User: The target is an Lrp/AsnC family transcriptional regulator, possibly a single domain of it: MPIAFVCITTEPASMVEVLKALKAVEGVEEAEMVYGIYDIIAIVKGDSIESLKKIITEHIRRIDKVIATTTMMVVKSE

The starting binder is a 120-residue nanobody, numbered sequentially along its chain: EVQLVESGGGLVQPGGSLRLSCAASGFDVDYYVMAWFRQAPGKEREFVAESAPANPPKYGASVVGRFTMSRDDSKNTVYLQMNSLRAEDTAVYYCAAYKLRIGPPKIDYWGQGTLVTVSS

Where do they meet?

Model: The nanobody's three CDR loops cover a helical stretch of the target from Glu17 to Ala24 and the adjoining loop at Val25 and Glu26. They also reach the target's helical Lys54, Ile55 and His59, and the backbone of Arg62 and Asp64. Every structure here is computed, and every verdict on binding comes from a prediction about the interface rather than a measurement.

User: Each round tries one mutation on the working design, the best so far. The binder's Ile102, in CDR3, rests against the target's Lys54 and Ile55. Should Ile102Pro bind worse than the starting design?

Model: Yes, it is predicted to bind worse. Proline keeps both contacts and adds the target's Ser51, so the contacts don't explain the drop. Its ring may constrain the loop unfavorably.

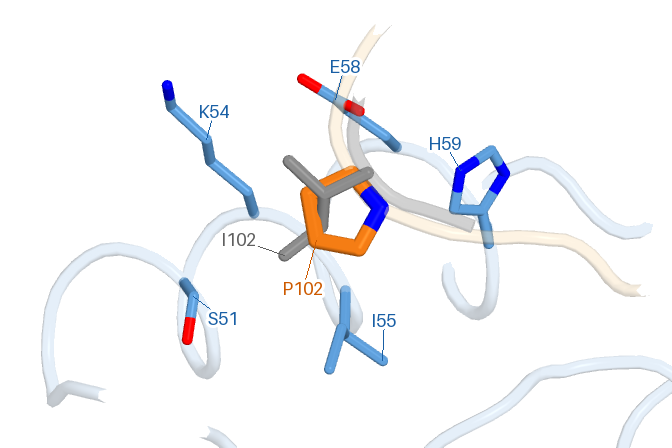
Ile102Pro near the target's Ser51, Lys54 and Ile55, with the old side chain gray, the new one orange and target residues blue. Only one of the repeated predictions is pictured each time, with dashes for its possible hydrogen bonds; the discussion ignores those that don't recur across predictions.

User: Lys99, in CDR3, hydrogen-bonds to the target's Lys23 backbone and touches Ala24. Is the Lys99Arg variant a stronger binder?

Model: No, it's modelled as weaker. Arginine bonds to the backbone of the target's Lys23 and Val25 and touches Glu26, but both it and the binder's Pro53 lose Ala24. The broader tip may disturb the close fit there.

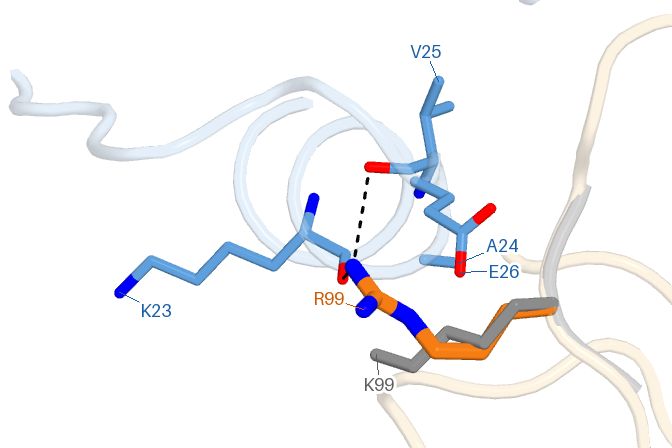
Lys99Arg beside target residues Lys23 through Glu26.

User: Asp30, in CDR1, lies against the target's Lys20 and forms a salt bridge with it. Should Asp30Trp be avoided?

Model: Yes, predicted binding drops sharply, and no reliable bound arrangement emerges. Tryptophan removes the charge pairing and adds a large ring that may not fit.

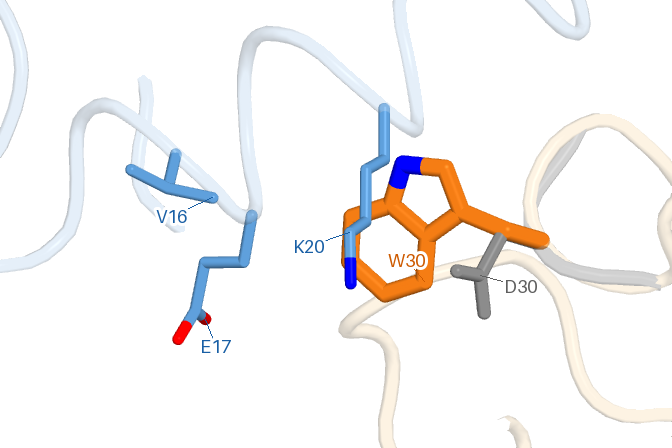
Asp30Trp overlaid on the earlier design's pose, near the target's Val16, Glu17 and Lys20.

User: How does Asp30Glu, at that same salt bridge, change affinity?

Model: It probably leaves predicted affinity unchanged. Glutamate keeps the packing and salt bridge with the target's Lys20, whose flexibility likely absorbs the extra length. The working design keeps aspartate.

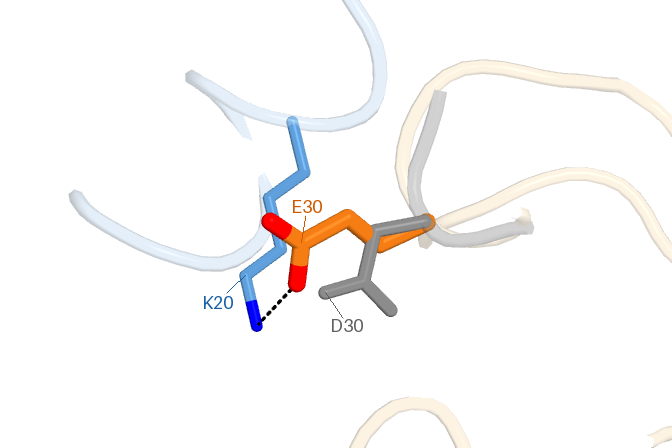
Asp30Glu beside the target's Lys20.

User: Leu100, in CDR3, makes backbone-to-backbone hydrogen bonds with the target's Ala24 and Glu26 and packs against Val25 and His59. Predict which way Leu100Val shifts affinity.

Model: Downward; computed affinity drops. Valine retains those contacts, though the binder's Asn55 loses its bond to the target's Arg62 backbone. The shorter side chain probably fills the space less well.

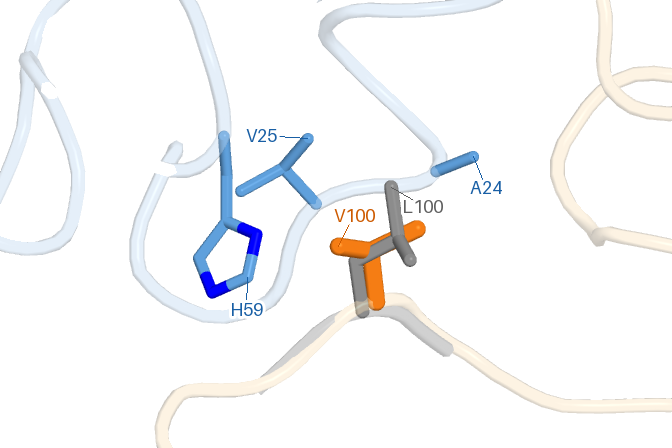
Leu100Val with the target's Ala24, Val25 and His59.

User: Should Leu100Tyr, in that same spot by the target's Val25 and His59, bind worse than the working design?

Model: Yes, it is predicted to be far worse, and its placement on the target is uncertain. The ring is probably too large for a residue held so close by backbone bonds.

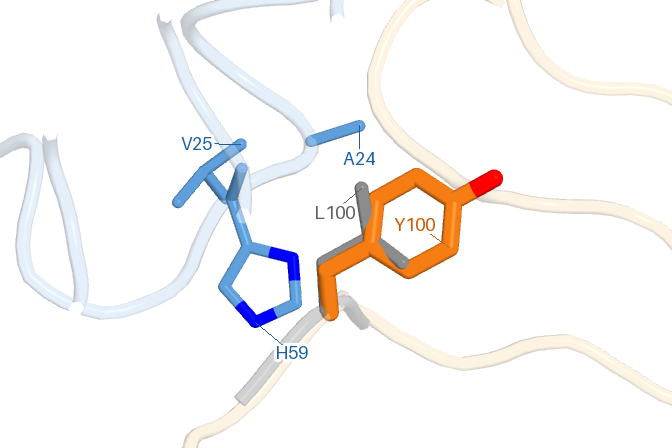
Leu100Tyr with the target's Ala24, Val25 and His59.

User: Is Leu100Asn, replacing the same leucine, a stronger binder?

Model: No, it's modelled as much weaker, despite keeping the same backbone bonds and neighbors. Asparagine resembles leucine in shape but is polar, which suggests this spot needs hydrophobic character as well as fit. Leucine stays.

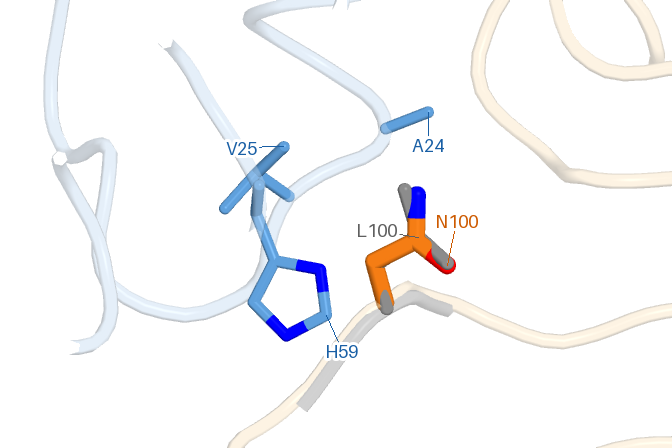
Leu100Asn with the target's Ala24, Val25 and His59.

User: Pro53, in CDR2, sits on the target's Lys20, Ala21 and Ala24. Should Pro53Leu be avoided?

Model: Yes, predicted binding falls. Leucine touches only Lys20, and the binder's Tyr31 loses its contact with that lysine. Compact proline seems to settle better against the flat surface formed by the two alanines.

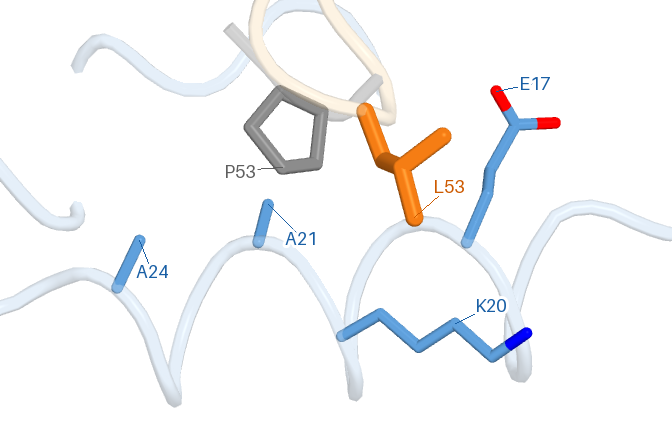
Pro53Leu near the target's Lys20, Ala21 and Ala24.

User: Tyr31, in CDR1, leans on the target's Lys20 and Lys23. How does Tyr31Phe change affinity?

Model: Expected affinity is about the same. Phenylalanine touches both lysines, so the ring probably does the packing while the hydroxyl adds little. The mutation isn't carried forward.

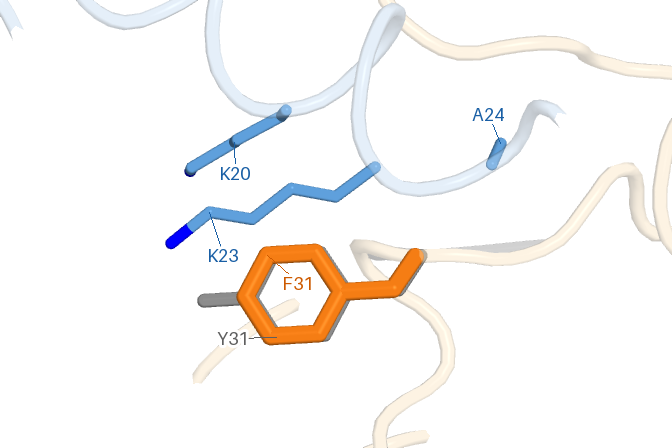
Tyr31Phe near the target's Lys20, Lys23 and Ala24.

User: Asn55, in CDR2, hydrogen-bonds to the backbone of the target's Arg62 and Asp64. Which way does Asn55Gln shift affinity?

Model: Upward; predicted affinity rises, and Asn55Gln joins the working design. Glutamine gives up the Arg62 bond, keeps the Asp64 bond, and packs against the target's Ala21 and Asp64. Contacts at the target's Lys20 also shift: the binder's Ala54 now touches it, while Asp30 and Tyr31 let go, salt bridge included. The longer amide probably seats CDR2 better, and that salt bridge appears dispensable.

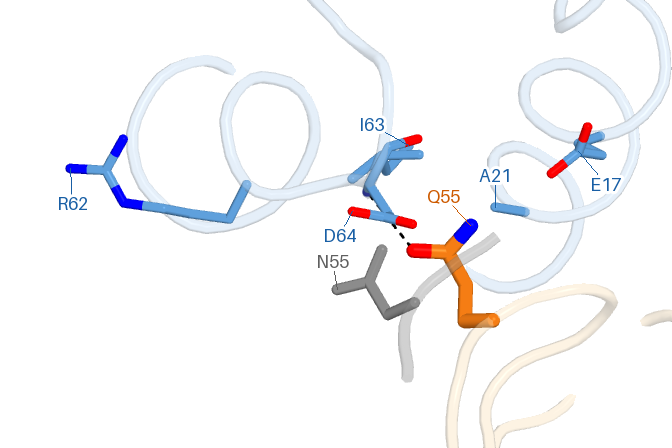
Asn55Gln among the target's Ala21, Arg62, Ile63 and Asp64.

User: In this working design, Ile102 touches the target's Ser51, Lys54 and Ile55. Should Ile102Leu make it bind worse?

Model: Yes, far worse by prediction. Leucine touches the same residues, so the contacts offer no explanation. Branching farther from the backbone may crowd the target's helix.

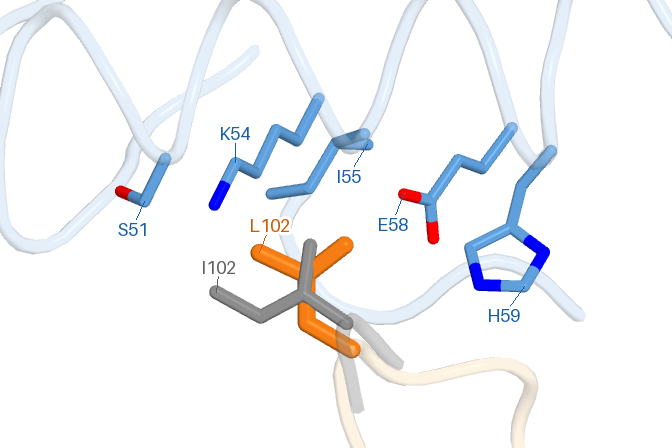
Ile102Leu near the target's Ser51, Lys54 and Ile55.

User: Pro53 now rests on the target's Lys20 and Ala24. Is the Pro53Gly variant a stronger binder?

Model: No, it's predicted to be much weaker, with no dependable model of the complex. Glycine removes the packing surface of the ring and probably loosens CDR2.

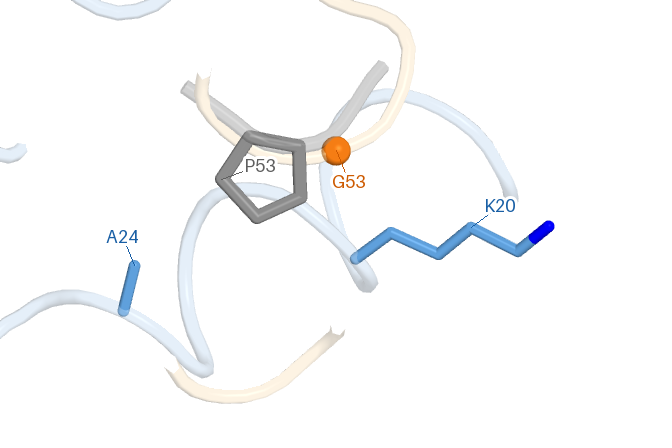
Pro53Gly beside the target's Lys20 and Ala24.

User: Should Pro53Tyr, replacing that same proline, be avoided?

Model: Yes, modelled binding drops steeply. Tyrosine touches the target's Glu17 and Lys20 but leaves Ala24. The binder's Ala54 loses Lys20, and although Asp30 regains its packing and salt bridge there, that doesn't compensate. Taken with leucine and glycine, this suggests the position needs a compact, rigid residue.

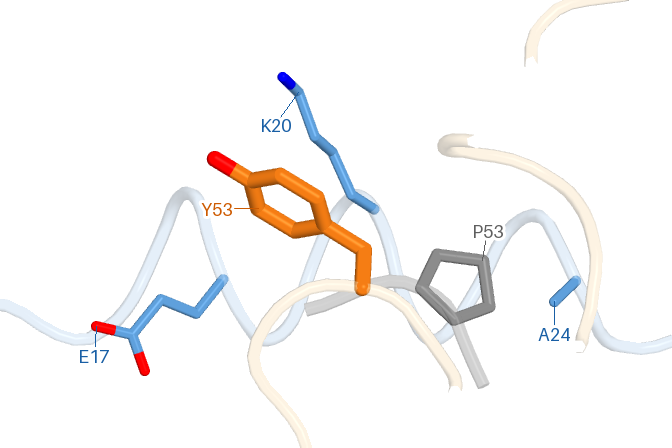
Pro53Tyr near the target's Glu17, Lys20 and Ala24.

User: Tyr31 now touches only the target's Lys23. How does Tyr31Asp change affinity?

Model: It lowers predicted affinity greatly, and the binder has no convincing placement. An acid near a lysine looks attractive, but aspartate is short and costly to shield from water. Since phenylalanine is tolerated, the missing ring is a likely cause.

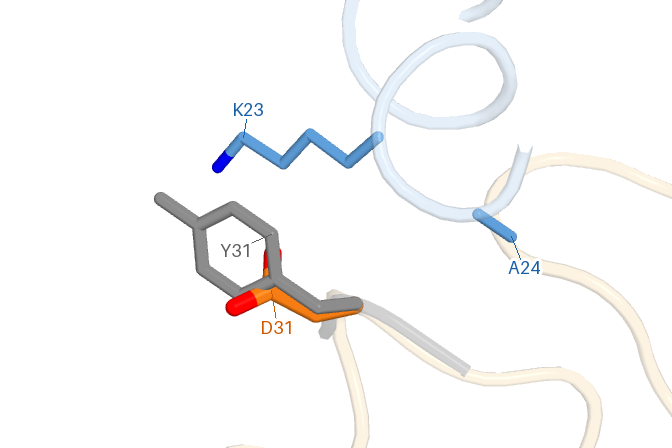
Tyr31Asp overlaid on the earlier design's pose, near the target's Lys23 and Ala24.

User: Arg101, in CDR3, packs against the target's Glu26 and forms a salt bridge with it, while its backbone hydrogen-bonds to His59. Predict the direction for Arg101Tyr.

Model: Downward; expected affinity falls a long way, and the bound arrangement is uncertain. Tyrosine cannot supply a positive charge to Glu26, which probably matters, though its different shape may contribute too.

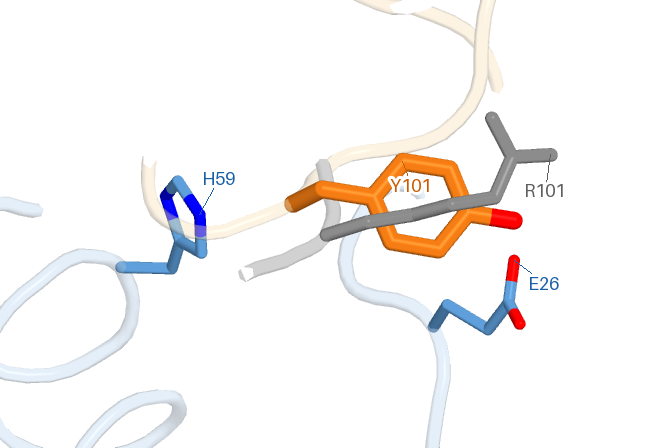
Arg101Tyr overlaid on the earlier design's pose, with the target's Glu26 and His59.

User: Ile102 still lies against the target's Ser51, Lys54 and Ile55. Should Ile102Ala bind worse than the working design?

Model: No, it is predicted to bind better, so Ile102Ala joins Asn55Gln in the working design. Alanine keeps Ser51 and Lys54 and gives up Ile55. Given the results with proline and leucine, space seems tight here, and a small side chain without proline's constraint may let CDR3 settle more comfortably.

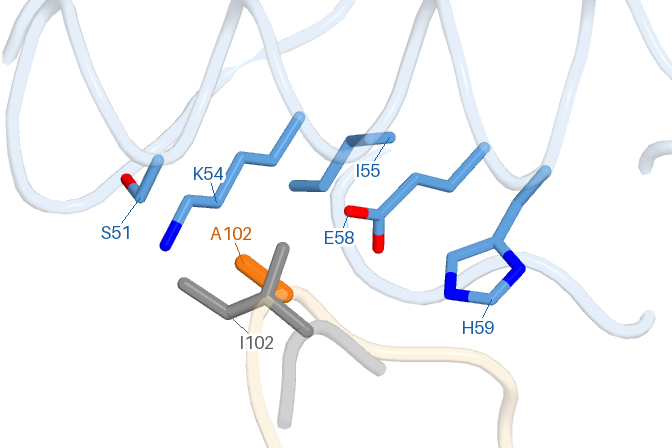
Ile102Ala near the target's Ser51, Lys54 and Ile55.

User: Pro56, in CDR2, touches the target's Asp64. Is the Pro56Thr variant a stronger binder?

Model: No, it's modelled to bind about as well. Threonine only grazes Asp64, suggesting that this contact contributes little. The working design keeps proline.

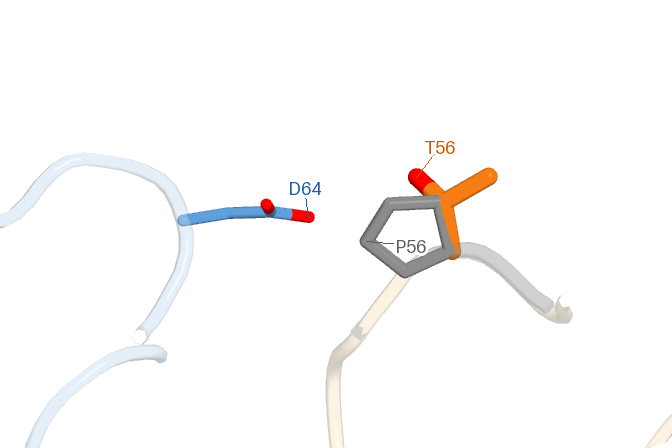
Pro56Thr beside the target's Asp64.

User: Lys99 still bonds to the target's Lys23 backbone and touches Ala24. Should Lys99Ser be avoided?

Model: Yes, predicted binding drops heavily, leaving no trustworthy bound structure. Serine is uncharged and probably too short to reach that backbone. Since arginine also falls short, lysine's slender reach seems to matter beyond its charge.

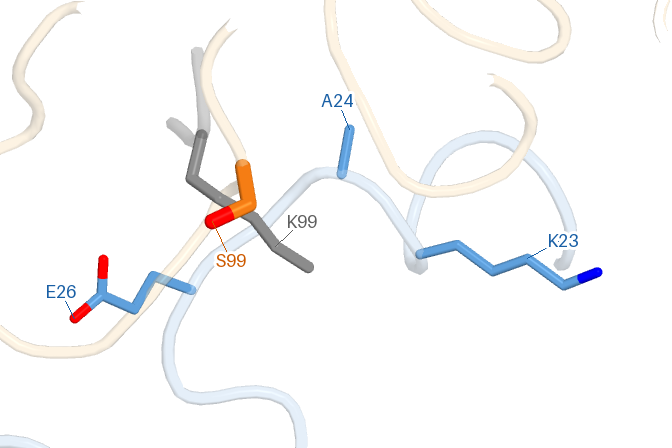
Lys99Ser overlaid on the earlier design's pose, near the target's Lys23, Ala24 and Glu26.

User: Tyr32, in CDR1, just brushes the target's Ala24. How does Tyr32Phe change affinity?

Model: It probably leaves computed affinity unchanged. Phenylalanine makes the same faint contact, so the hydroxyl appears unimportant here. Tyrosine stays.

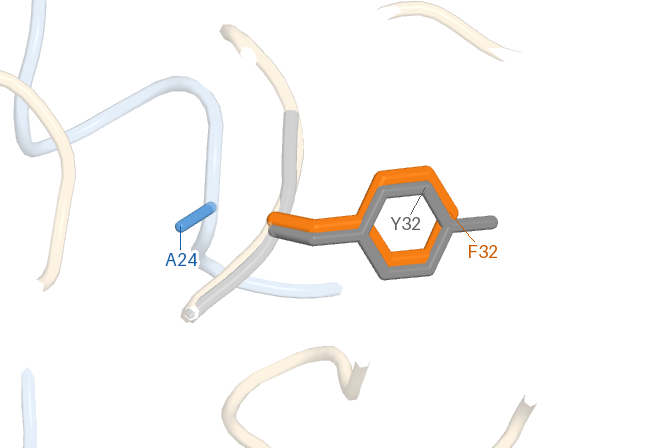
Tyr32Phe beside the target's Ala24.

User: Which design is best overall?

Model: The one carrying Asn55Gln and Ile102Ala. It is predicted to bind far better than the starting nanobody, and its interface is modelled with confidence.

Its sequence is: EVQLVESGGGLVQPGGSLRLSCAASGFDVDYYVMAWFRQAPGKEREFVAESAPAQPPKYGASVVGRFTMSRDDSKNTVYLQMNSLRAEDTAVYYCAAYKLRAGPPKIDYWGQGTLVTVSS

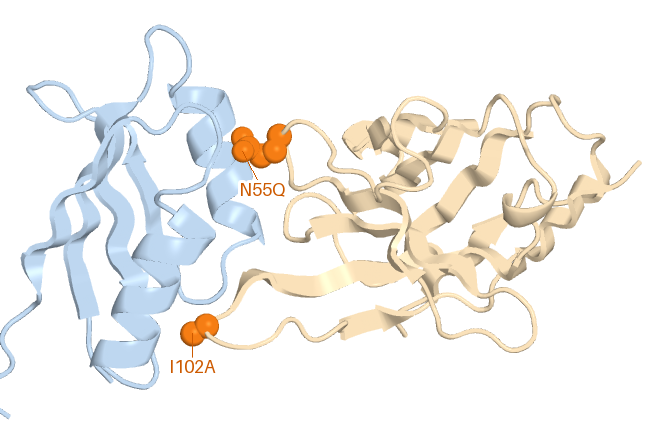
The whole final complex, with the target pale blue, the binder pale orange and the side chains that differ from the start as orange spheres.

User: What does this target want from a binder?

Model: The predictions favor a CDR3 fitted closely to the end of the target's helix at Lys23 and Ala24 and the loop that follows. The binder's Lys99 provides a long, slender hydrogen-bond donor to the Lys23 backbone. Leu100 pairs backbones with Ala24 and Glu26 and puts a medium-sized hydrophobic side chain against Val25 and His59. Arg101 supplies a positive partner for Glu26. At binder position 102, facing Ser51 and Lys54, small alanine does best of those tried.

In CDR2, they favor rigid Pro53 against the target's Ala24, and Gln55 to touch Ala21 while bonding to the Asp64 backbone. In CDR1, they favor an aromatic ring at position 31 against the target's Lys23. Conservative changes at binder positions 30, 31 and 32, and threonine at 56, make little predicted difference.

The predictions argue against large rings at binder positions 30, 53, 100 and 101, leucine or proline at 102, and leucine or glycine at 53. They also disfavor shortening Leu100 or making it polar, replacing Lys99 with arginine or serine, and trading the ring at 31 for aspartate. Throughout, a side chain's fit appears to matter more than how many neighbors it touches.